The starting design is a 65-residue minibinder that rests its second and third helices against a single-stranded DNA-binding protein from Gammaproteobacteria. All structures described here, and every reported gain or loss in binding, come from computation rather than measurement.

Target sequence: MSNDLNRCEFIGRLGADPDLNFTAKGVAVARFSLAVNKRWKDRGSGVQQEDTQWIRIVAFRGLAEVCGQYLSRGSRIFIAGEMKNRTFQDGERERRVTEIIAQEMLMLDSRGSRSATPDTSSPHRSWGQMHPAYKKD

Starting binder sequence: PRELDEAEIEEAMRDVVEEMRRAGIELTPANFQAAAKAKYRASSSNRSLRLIVLRFLDYLRRQAQ

In silico complex, binder last:
Amino acid sequence: MSNDLNRCEFIGRLGADPDLNFTAKGVAVARFSLAVNKRWKDRGSGVQQEDTQWIRIVAFRGLAEVCGQYLSRGSRIFIAGEMKNRTFQDGERERRVTEIIAQEMLMLDSRGSRSATPDTSSPHRSWGQMHPAYKKD
Amino acid sequence: PRELDEAEIEEAMRDVVEEMRRAGIELTPANFQAAAKAKYRASSSNRSLRLIVLRFLDYLRRQAQ
């Protein structure tokens, strides 16, 4: 029995510094929002248009530590991960949120920082194999 | 709030650890984060505070060896 595919990929900038916390078992958790912009020219008016999608990212363990150490408001990054819908109670109201559980992160900041060295607990295998199209700016 | 350099981050981490030990507080990541926030939130940037906490995780790993 094979698993179905659940994979999302984004390039964008952090809207604020990562929020770094820990579970009761001491597992690091980093949360942040990624602004993913789209710009186009409206065909009717000729005016430039812009749309921004805010993507909620959650990272765990070693990846959370790397994100907390190296990322700040405005950092430009590539994220790949799994989409997860969850529910929680807010008073009497049930709320639903969509989060991306990060599996891969690559810093894309043009100011020259290239490498975050994840700790030895990082499970990621494809850090250095990002498709060349992402490197062209 | 100002950014701390590497040596200042190490010193801050060790100061918090020492204070926790004197108070008998268990050295967990959550307890350390709370103590570091209490001591440095007003005087350090959010990034420096995160780096202090992350230095503590490295400290714990070294103690386990």
């Amino acid at each position: 029995m094979s698993n179905d595919l659940n994979r999302c990929e984004f390039i964008g900038r952090l809207g604020a510094d990562p929020d770094l916390n820990f579970t009761a078992k001491g597992v690091a958790v980093a949360r942040f929002s990624l602004a993913v912009n789209k710009r186009w020219k409206d065909r009717g008016s000729g005016v430039q248009q812009e749309d921004t999608q805010w993507i909620r990212i959650v990272a765990f363990r070693g990846l959370a530590e790397v994100c907390g150490q190296y990322l700040s408001r405005g950092s430009r990054i590539f994220i790949a991960g799994e989409m997860k819908n969850r529910t929680f109670q807010d008073g009497e109201r049930e709320r639903r949120v969509t989060e991306i559980i990060a599996q891969e992160m690559l810093m894309l900041d043009s100011r020259g920082s290239r490498s975050a060295t994840p700790d030895t607990s990082s499970p990621h295998r494809s850090w250095g194999q990002m498709h060349p199209a992402y490197k062209k700016d | 709030p100002r950014e701390l350099d590497e040596a200042e981050i190490e010193e801050a981490m060790r100061d918090v650890v020492e204070e926790m030990r004197r108070a008998g507080i268990e050295l967990t990541p959550a307890n350390f984060q709370a103590a570091a926030k209490a001591k440095y939130r007003a005087s350090s940037s959010n990034r420096s505070l995160r780096l202090i906490v992350l230095r503590f995780l490295d400290y714990l790993r070294r103690q386990a060896q």

On the target, the site joins a strand and its flanking loops, running from Asp17 to Gly26, with a helix and loop running from Glu65 to Ser72. Binder residues Pro29 and Gln33, in helix 2, and Val53 and Leu57, in helix 3, gather around the ring of target Phe22. Gln33 also forms a hydrogen bond with the backbone of target Leu20.

Helix 3 supplies the rest of the interface. Binder Leu54 lies against target Leu20, Glu65, Gly68 and Gln69, with Leu51 also touching Gln69 and Leu57 also touching Glu65. Two binder arginines flank these leucines. Arg50 forms a salt bridge with target Asp17 and hydrogen bonds with the backbone of Gly68 and Leu71, while Arg61 pairs with target Glu65. Each mutant is compared with its parent sequence, meaning the best design up to that point.

The Gln33 to Tyr mutant is predicted to bind the target far less tightly than the parent sequence. Glutamine at this helix 2 position both touches target Phe22 and bonds to the Leu20 backbone, whereas the tyrosine mutant has no reliable modelled placement. A rigid aromatic ring may be hard to accommodate among the binder side chains that surround Phe22 in this sequence. The starting design remains the parent.

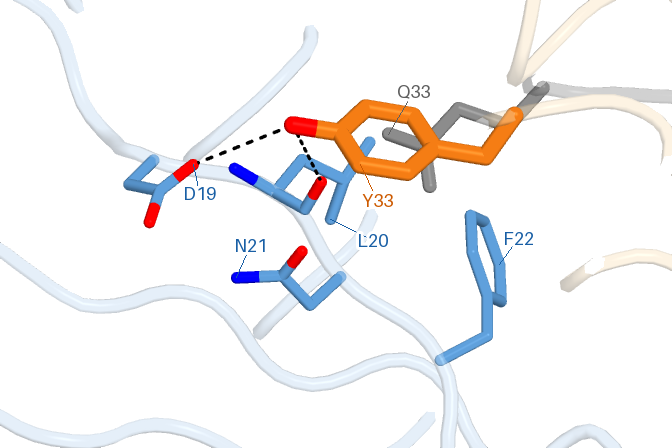
Binder Gln33 to Tyr near target Leu20, Asn21 and Phe22, with the old side chain in gray, the new one in orange and target residues in blue. These views use one predicted model apiece and draw its polar contacts as dashes; the text goes by what most predictions agree on, which may be fewer bonds.

The binder is next changed by Ala30 to Gln in helix 2 and Val53 to Gly in helix 3, and the predicted result is enhanced binding. Ala30 only grazes target Phe22, while the longer glutamine reaches Thr23 and Ala24. Glycine gives up most of the contact that Val53 made with Phe22. Elsewhere, binder Arg50 leaves target Asp17, losing that salt bridge, and settles against Pro18 and Leu20. Binder Asn46 now touches Asp17, and Leu54 loses contact with target Gly68. Added reach in one helix and reduced bulk in the other may let the binder seat differently, but their contributions cannot be separated. Both mutations are carried forward.

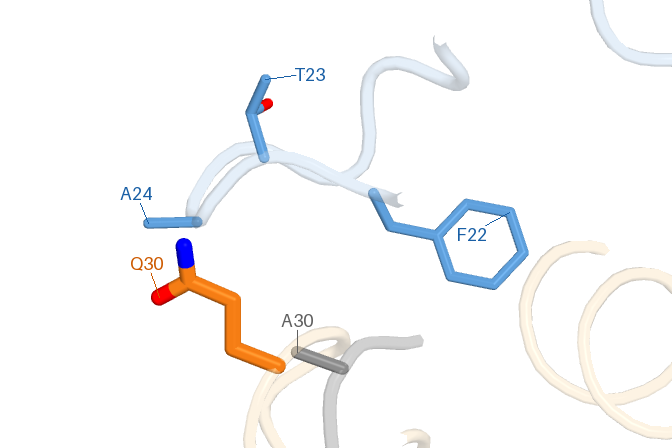
Binder Ala30 to Gln, shown with target Phe22, Thr23 and Ala24.

With Arg50 to Leu, the modelled hold of the binder on the target loosens sharply. In the parent, the arginine's aliphatic stem lies along target Pro18 and Leu20, and its polar end bonds to the backbone of Gly68 and Leu71. The mutant yields no dependable complex. Leucine is hydrophobic but short and has no side-chain hydrogen-bond donor, so it probably cannot link these two parts of the site. Arg50 is retained.

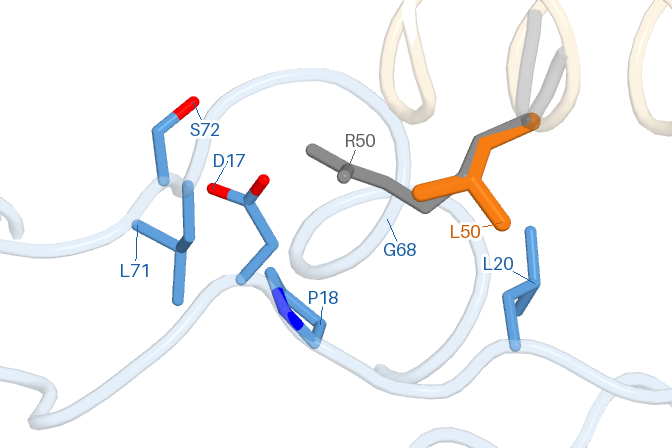
Binder Arg50 to Leu, overlaid on the parent's pose, with target Pro18, Leu20, Gly68 and Leu71.

Relative to the parent sequence, Leu57 to Val is expected to bind much worse. Both side chains contact target Phe22 and Gly26 from helix 3, so the identity of the partners does not explain the loss. Valine is shorter, and its branch next to the backbone is less favorable in a helix, either of which could contribute. Leucine stays.

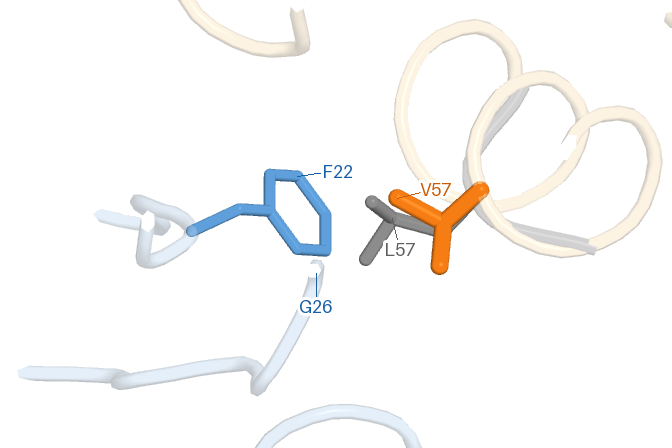
Binder Leu57 to Val beside target Phe22 and Gly26, with the old binder superimposed on the new pose.

The Leu54 to Trp mutant has a far lower predicted affinity than its parent. Leu54 occupies the middle of the interface, between target Leu20 and Phe22 on the strand and Glu65 and Gln69 on the helix. With tryptophan, the binder's position becomes uncertain. The large, flat indole is likely too bulky for a space that suits leucine, and the mutation is dropped.

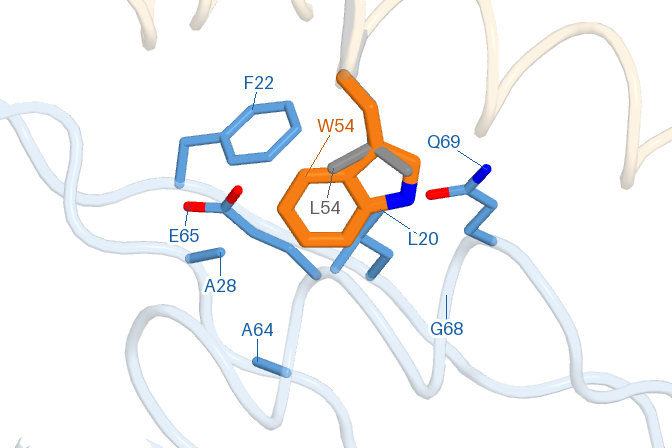
Binder Leu54 to Trp, placed on the parent's pose among target Leu20, Phe22, Glu65 and Gln69.

Changing Pro29 to Glu together with Leu57 to Gln leads to a severe impairment of computed binding. The original residues approach target Phe22 and Gly26 from different helices and give them a nonpolar cover. No credible docking emerges for the mutant. Charged and polar groups would be poor partners for a phenyl ring, although the loss cannot be assigned to either mutation alone. Neither is kept.

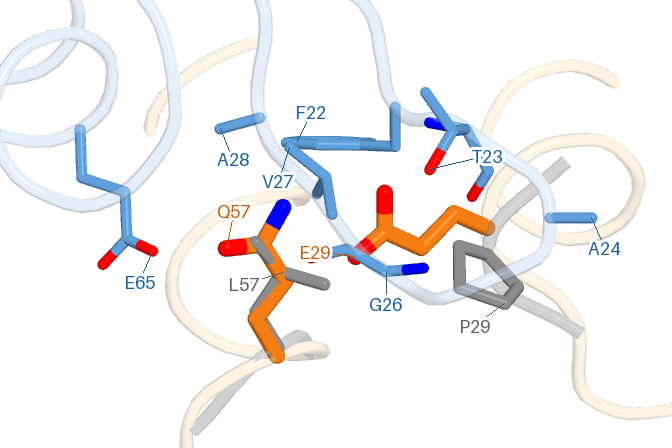
Binder Pro29 to Glu and Leu57 to Gln, overlaid on the parent's pose near target Phe22 and Gly26.

With Arg50 to Lys and Leu51 to Phe, the binder's predicted grip weakens greatly. In the parent, these neighbors engage the end of the target helix, Arg50 bonding to the Gly68 and Leu71 backbone and Leu51 leaning on Gln69. The mutant cannot be positioned with confidence. Lysine preserves the charge but lacks the broad guanidinium group that can span separate backbone carbonyls, and phenylalanine adds bulk beside Gln69. Either could be responsible, and the parent is unchanged.

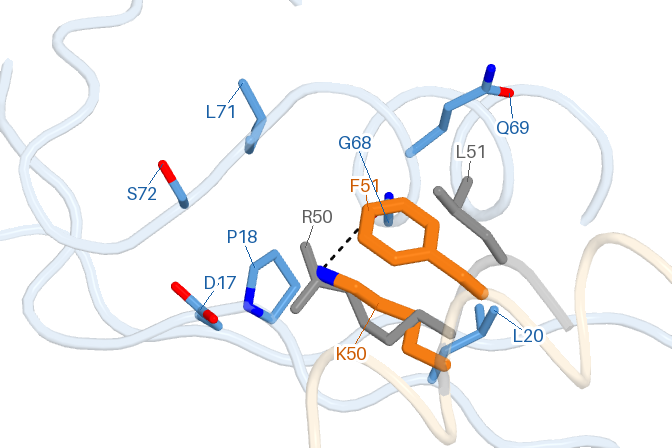
Binder Arg50 to Lys and Leu51 to Phe, with target Pro18, Leu20, Gly68, Gln69 and Leu71.

Compared with the parent sequence, the mutant combining Pro29 to Glu and Leu54 to Tyr is predicted to bind much more weakly. It replaces both the proline beside target Phe22 and Gly26 and the central leucine, and no well-defined complex results. Tyrosine may crowd the space between the target's strand and helix, as proposed for tryptophan. Glutamate at position 29 could be just as disruptive, however, and both mutations are discarded.

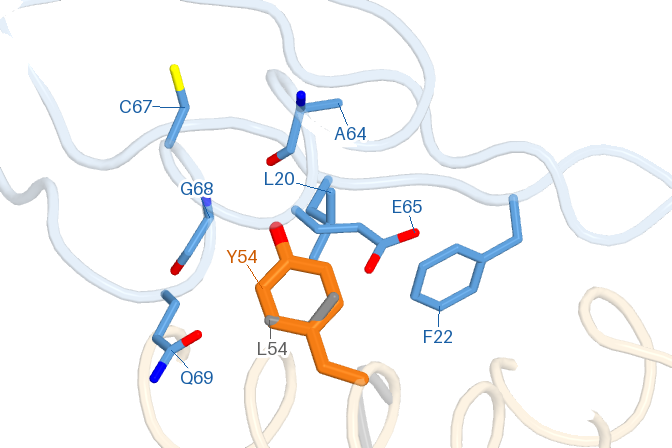
Binder Leu54 to Tyr, set on the parent's pose with target Leu20, Phe22, Glu65, Gly68 and Gln69.

The Arg61 to Lys mutant binds far less tightly than the parent sequence in the calculations. Lysine still forms the salt bridge with target Glu65, so the contacts offer no clear explanation. Arginine's greater reach and its ability to meet both carboxylate oxygens may matter more than charge alone. Arg61 is retained.

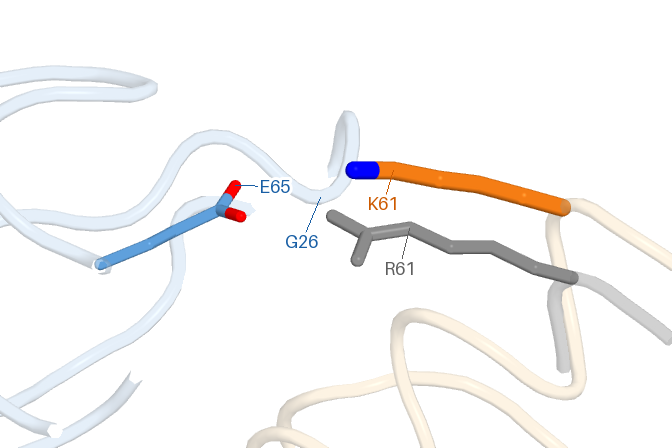
Binder Arg61 to Lys, shown with target Gly26 and Glu65.

The binder is then altered by Pro29 to Tyr and Leu57 to Lys, and what follows is a large predicted loss of binding. The compact, nonpolar pair next to target Phe22 and Gly26 gives way to a bulky ring and a positive charge, leaving the binding mode unresolved. Crowding and the cost of burying a charge are both plausible causes. The parent keeps Pro29 and Leu57.

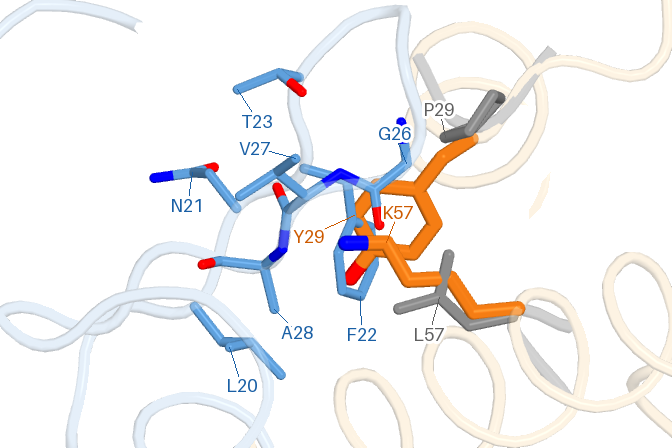
Binder Pro29 to Tyr and Leu57 to Lys, superimposed on the parent's pose around target Phe22 and Gly26.

With Gln33 to Tyr, now made in the parent carrying Gln30 and Gly53, the predicted hold on the target tightens. Tyrosine gives up the glutamine's hydrogen bond to the target Leu20 backbone but keeps contact with Phe22, now as one aromatic ring against another. Binder Gln30 gains a hydrogen bond to the Phe22 backbone, Asn46 gains one to target Asp17, and Leu57 comes to rest on target Glu65.

The same mutation was strongly unfavorable in the starting design, so its effect depends on position 30, position 53 or both. One reasonable inference is that removing the Val53 side chain leaves room for the ring, although no mutant tests this separately. Tyr33 joins the parent sequence.

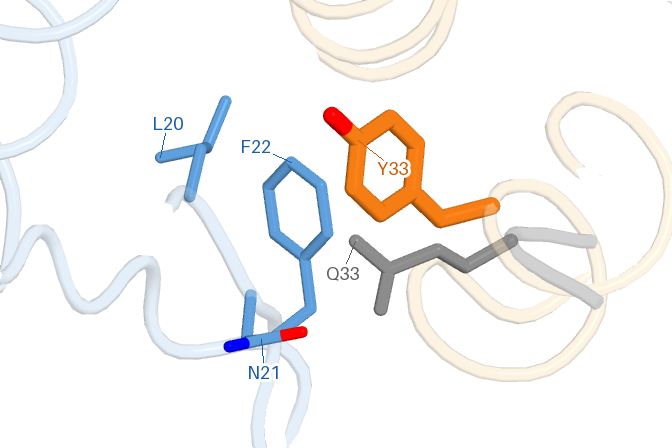
Binder Gln33 to Tyr, shown with target Leu20, Asn21 and Phe22.

Relative to this new parent, Phe32 to His is predicted to bind better. Neither residue at this helix 2 position makes a persistent contact with the target. Binder Gln30 actually loses its packing against target Thr23 and Ala24, and Asn46 loses its hydrogen bond to target Asp17. The contacts therefore do not account for the gain, which may arise indirectly from how the binder's helices fit together. His32 is carried forward.

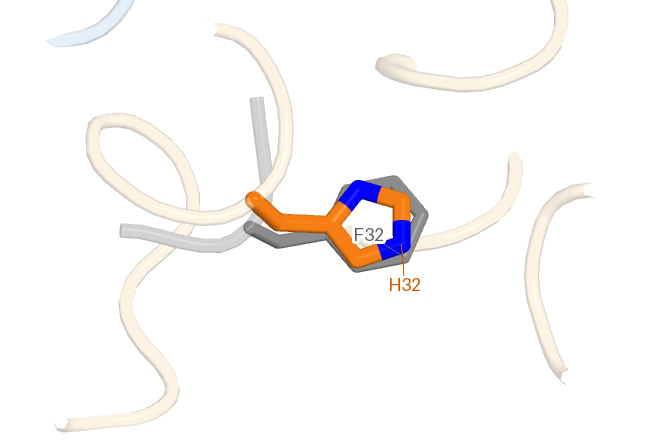
Binder Phe32 to His, with no target residue near enough to be drawn.

The Gly53 to Gln mutant is expected to bind far less tightly than the parent sequence. Glycine scarcely meets target Phe22, yet giving this position a long polar side chain leaves no trustworthy model of the complex. The starting design accommodated valine here, but with Tyr33 now against Phe22 the space may already be taken. Gly53 stays.

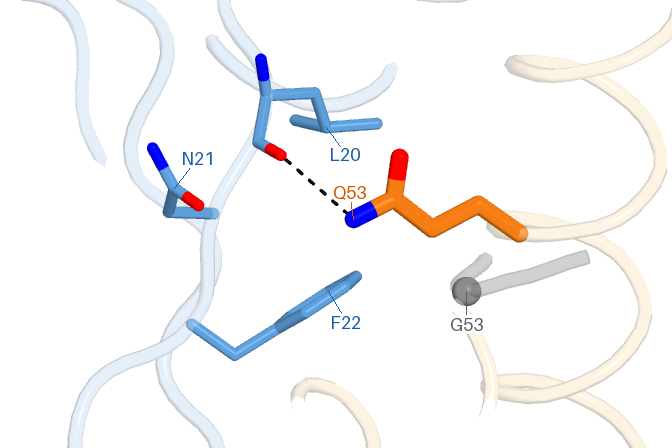
Binder Gly53 to Gln near target Leu20, Asn21 and Phe22.

Introducing Arg50 to Lys along with Leu54 to Ile markedly impairs predicted binding. Lysine still touches target Leu20, but it bonds to the Pro18 backbone in place of Gly68 and Leu71. Isoleucine keeps target Leu20, Glu65 and Gln69 while losing Phe22 and Gly68. Binder Tyr33 also parts from target Leu20, and Asn46 from Asp17, although Gln30 gains packing against target Phe22, Thr23 and Ala24. Even these conservative replacements appear to weaken the attachment around target Gly68, with the share of each unknown. Neither is adopted.

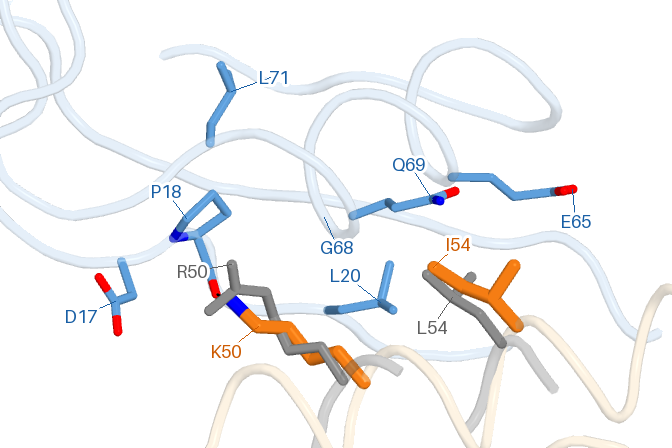
Binder Arg50 to Lys and Leu54 to Ile, with target Pro18, Leu20, Glu65, Gly68, Gln69 and Leu71.

With Arg50 to Leu and Gly53 to Ala, the computed hold on the target becomes much looser. The arginine's bonds to the target Gly68 and Leu71 backbone are no longer possible, a methyl group is added near Phe22, and no convincing pose is found. Leucine at position 50 was highly unfavorable on its own in an earlier parent, so this mutant says little about alanine at position 53. Both mutations are set aside.

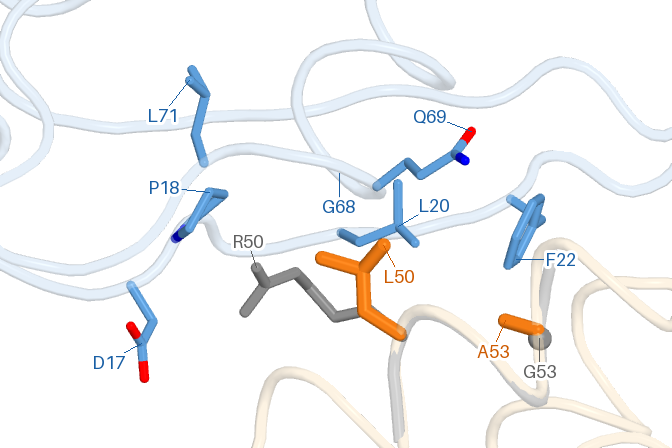
Binder Arg50 to Leu and Gly53 to Ala, overlaid on the parent's pose with target Pro18, Leu20, Phe22, Gly68 and Leu71.

Against the parent sequence, Leu54 to Glu is predicted to bind far worse. The leucine fits among target Leu20, Phe22, Glu65, Gly68 and Gln69, whereas the glutamate mutant has no dependable placement. A carboxylate here would probably have to shed water beside hydrophobic side chains while facing the like charge of target Glu65. Leu54 is retained.

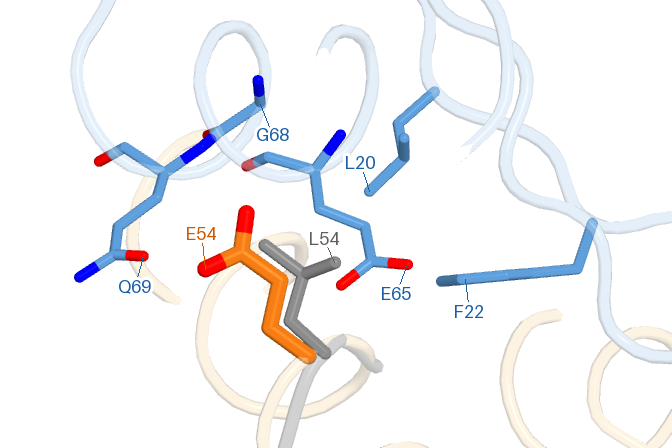
Binder Leu54 to Glu, placed on the parent's pose among target Leu20, Phe22, Glu65, Gly68 and Gln69.

The mutant carrying Arg50 to Glu and Leu54 to Met has a much weaker predicted affinity than its parent. Both original side chains bridge target Leu20 and Gly68, and without them the binder's location is uncertain. Glutamate cannot donate hydrogen bonds to backbone carbonyls and would bring negative charge close to target Asp17. Methionine is hydrophobic but more flexible than leucine, and its own effect is not isolated. The parent is kept.

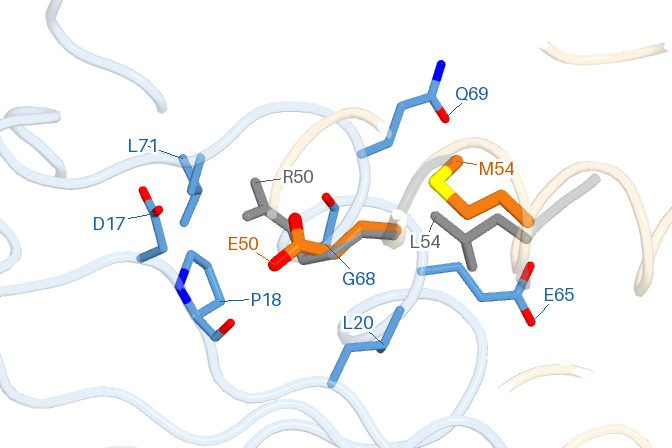
Binder Arg50 to Glu and Leu54 to Met, superimposed on the parent's pose with target Asp17, Pro18, Leu20, Glu65, Gly68 and Leu71.

The best design overall carries Ala30 to Gln, Phe32 to His, Gln33 to Tyr and Val53 to Gly. It is predicted to bind far better than the starting design, and its interface is modelled with confidence.

Final binder sequence: PRELDEAEIEEAMRDVVEEMRRAGIELTPQNHYAAAKAKYRASSSNRSLRLIGLRFLDYLRRQAQ

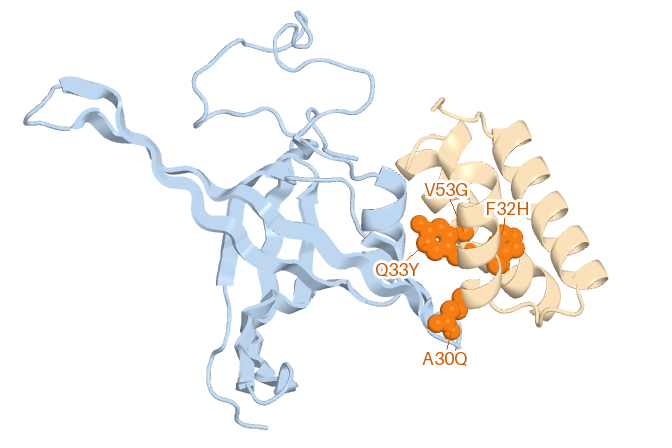
The whole final complex, with the target in pale blue, the binder in pale orange and the side chains that differ from the start as orange spheres.

For this target, the predictions favor a closely fitted hydrophobic center with an arginine on either side. Binder Leu54 fills the space between target Leu20, Phe22 and the helix bearing Gly68, while Pro29, Tyr33 and Leu57 surround Phe22. Binder Arg50 lies along target Pro18 and Leu20 and bonds to the Gly68 and Leu71 backbone, and Arg61 pairs with target Glu65. At the rim, binder Asn46 touches target Asp17, Leu51 touches Gln69 and Arg47 bonds to the Gln69 backbone. Binder Asp58 sits near the like charge of target Glu65, a possible liability that is untested.

Tyrosine at binder position 33 is favored only in the presence of Gln30 and Gly53, and histidine is preferred to phenylalanine at position 32 without a direct contact. The predictions argue against tryptophan or a negative charge at position 54, valine at 57, a long side chain at 53 alongside Tyr33, and paired polar or bulky replacements at 29 and 57. They also disfavor every mutant tried that lacks Arg50 or Arg61, including those in which lysine preserves the charge.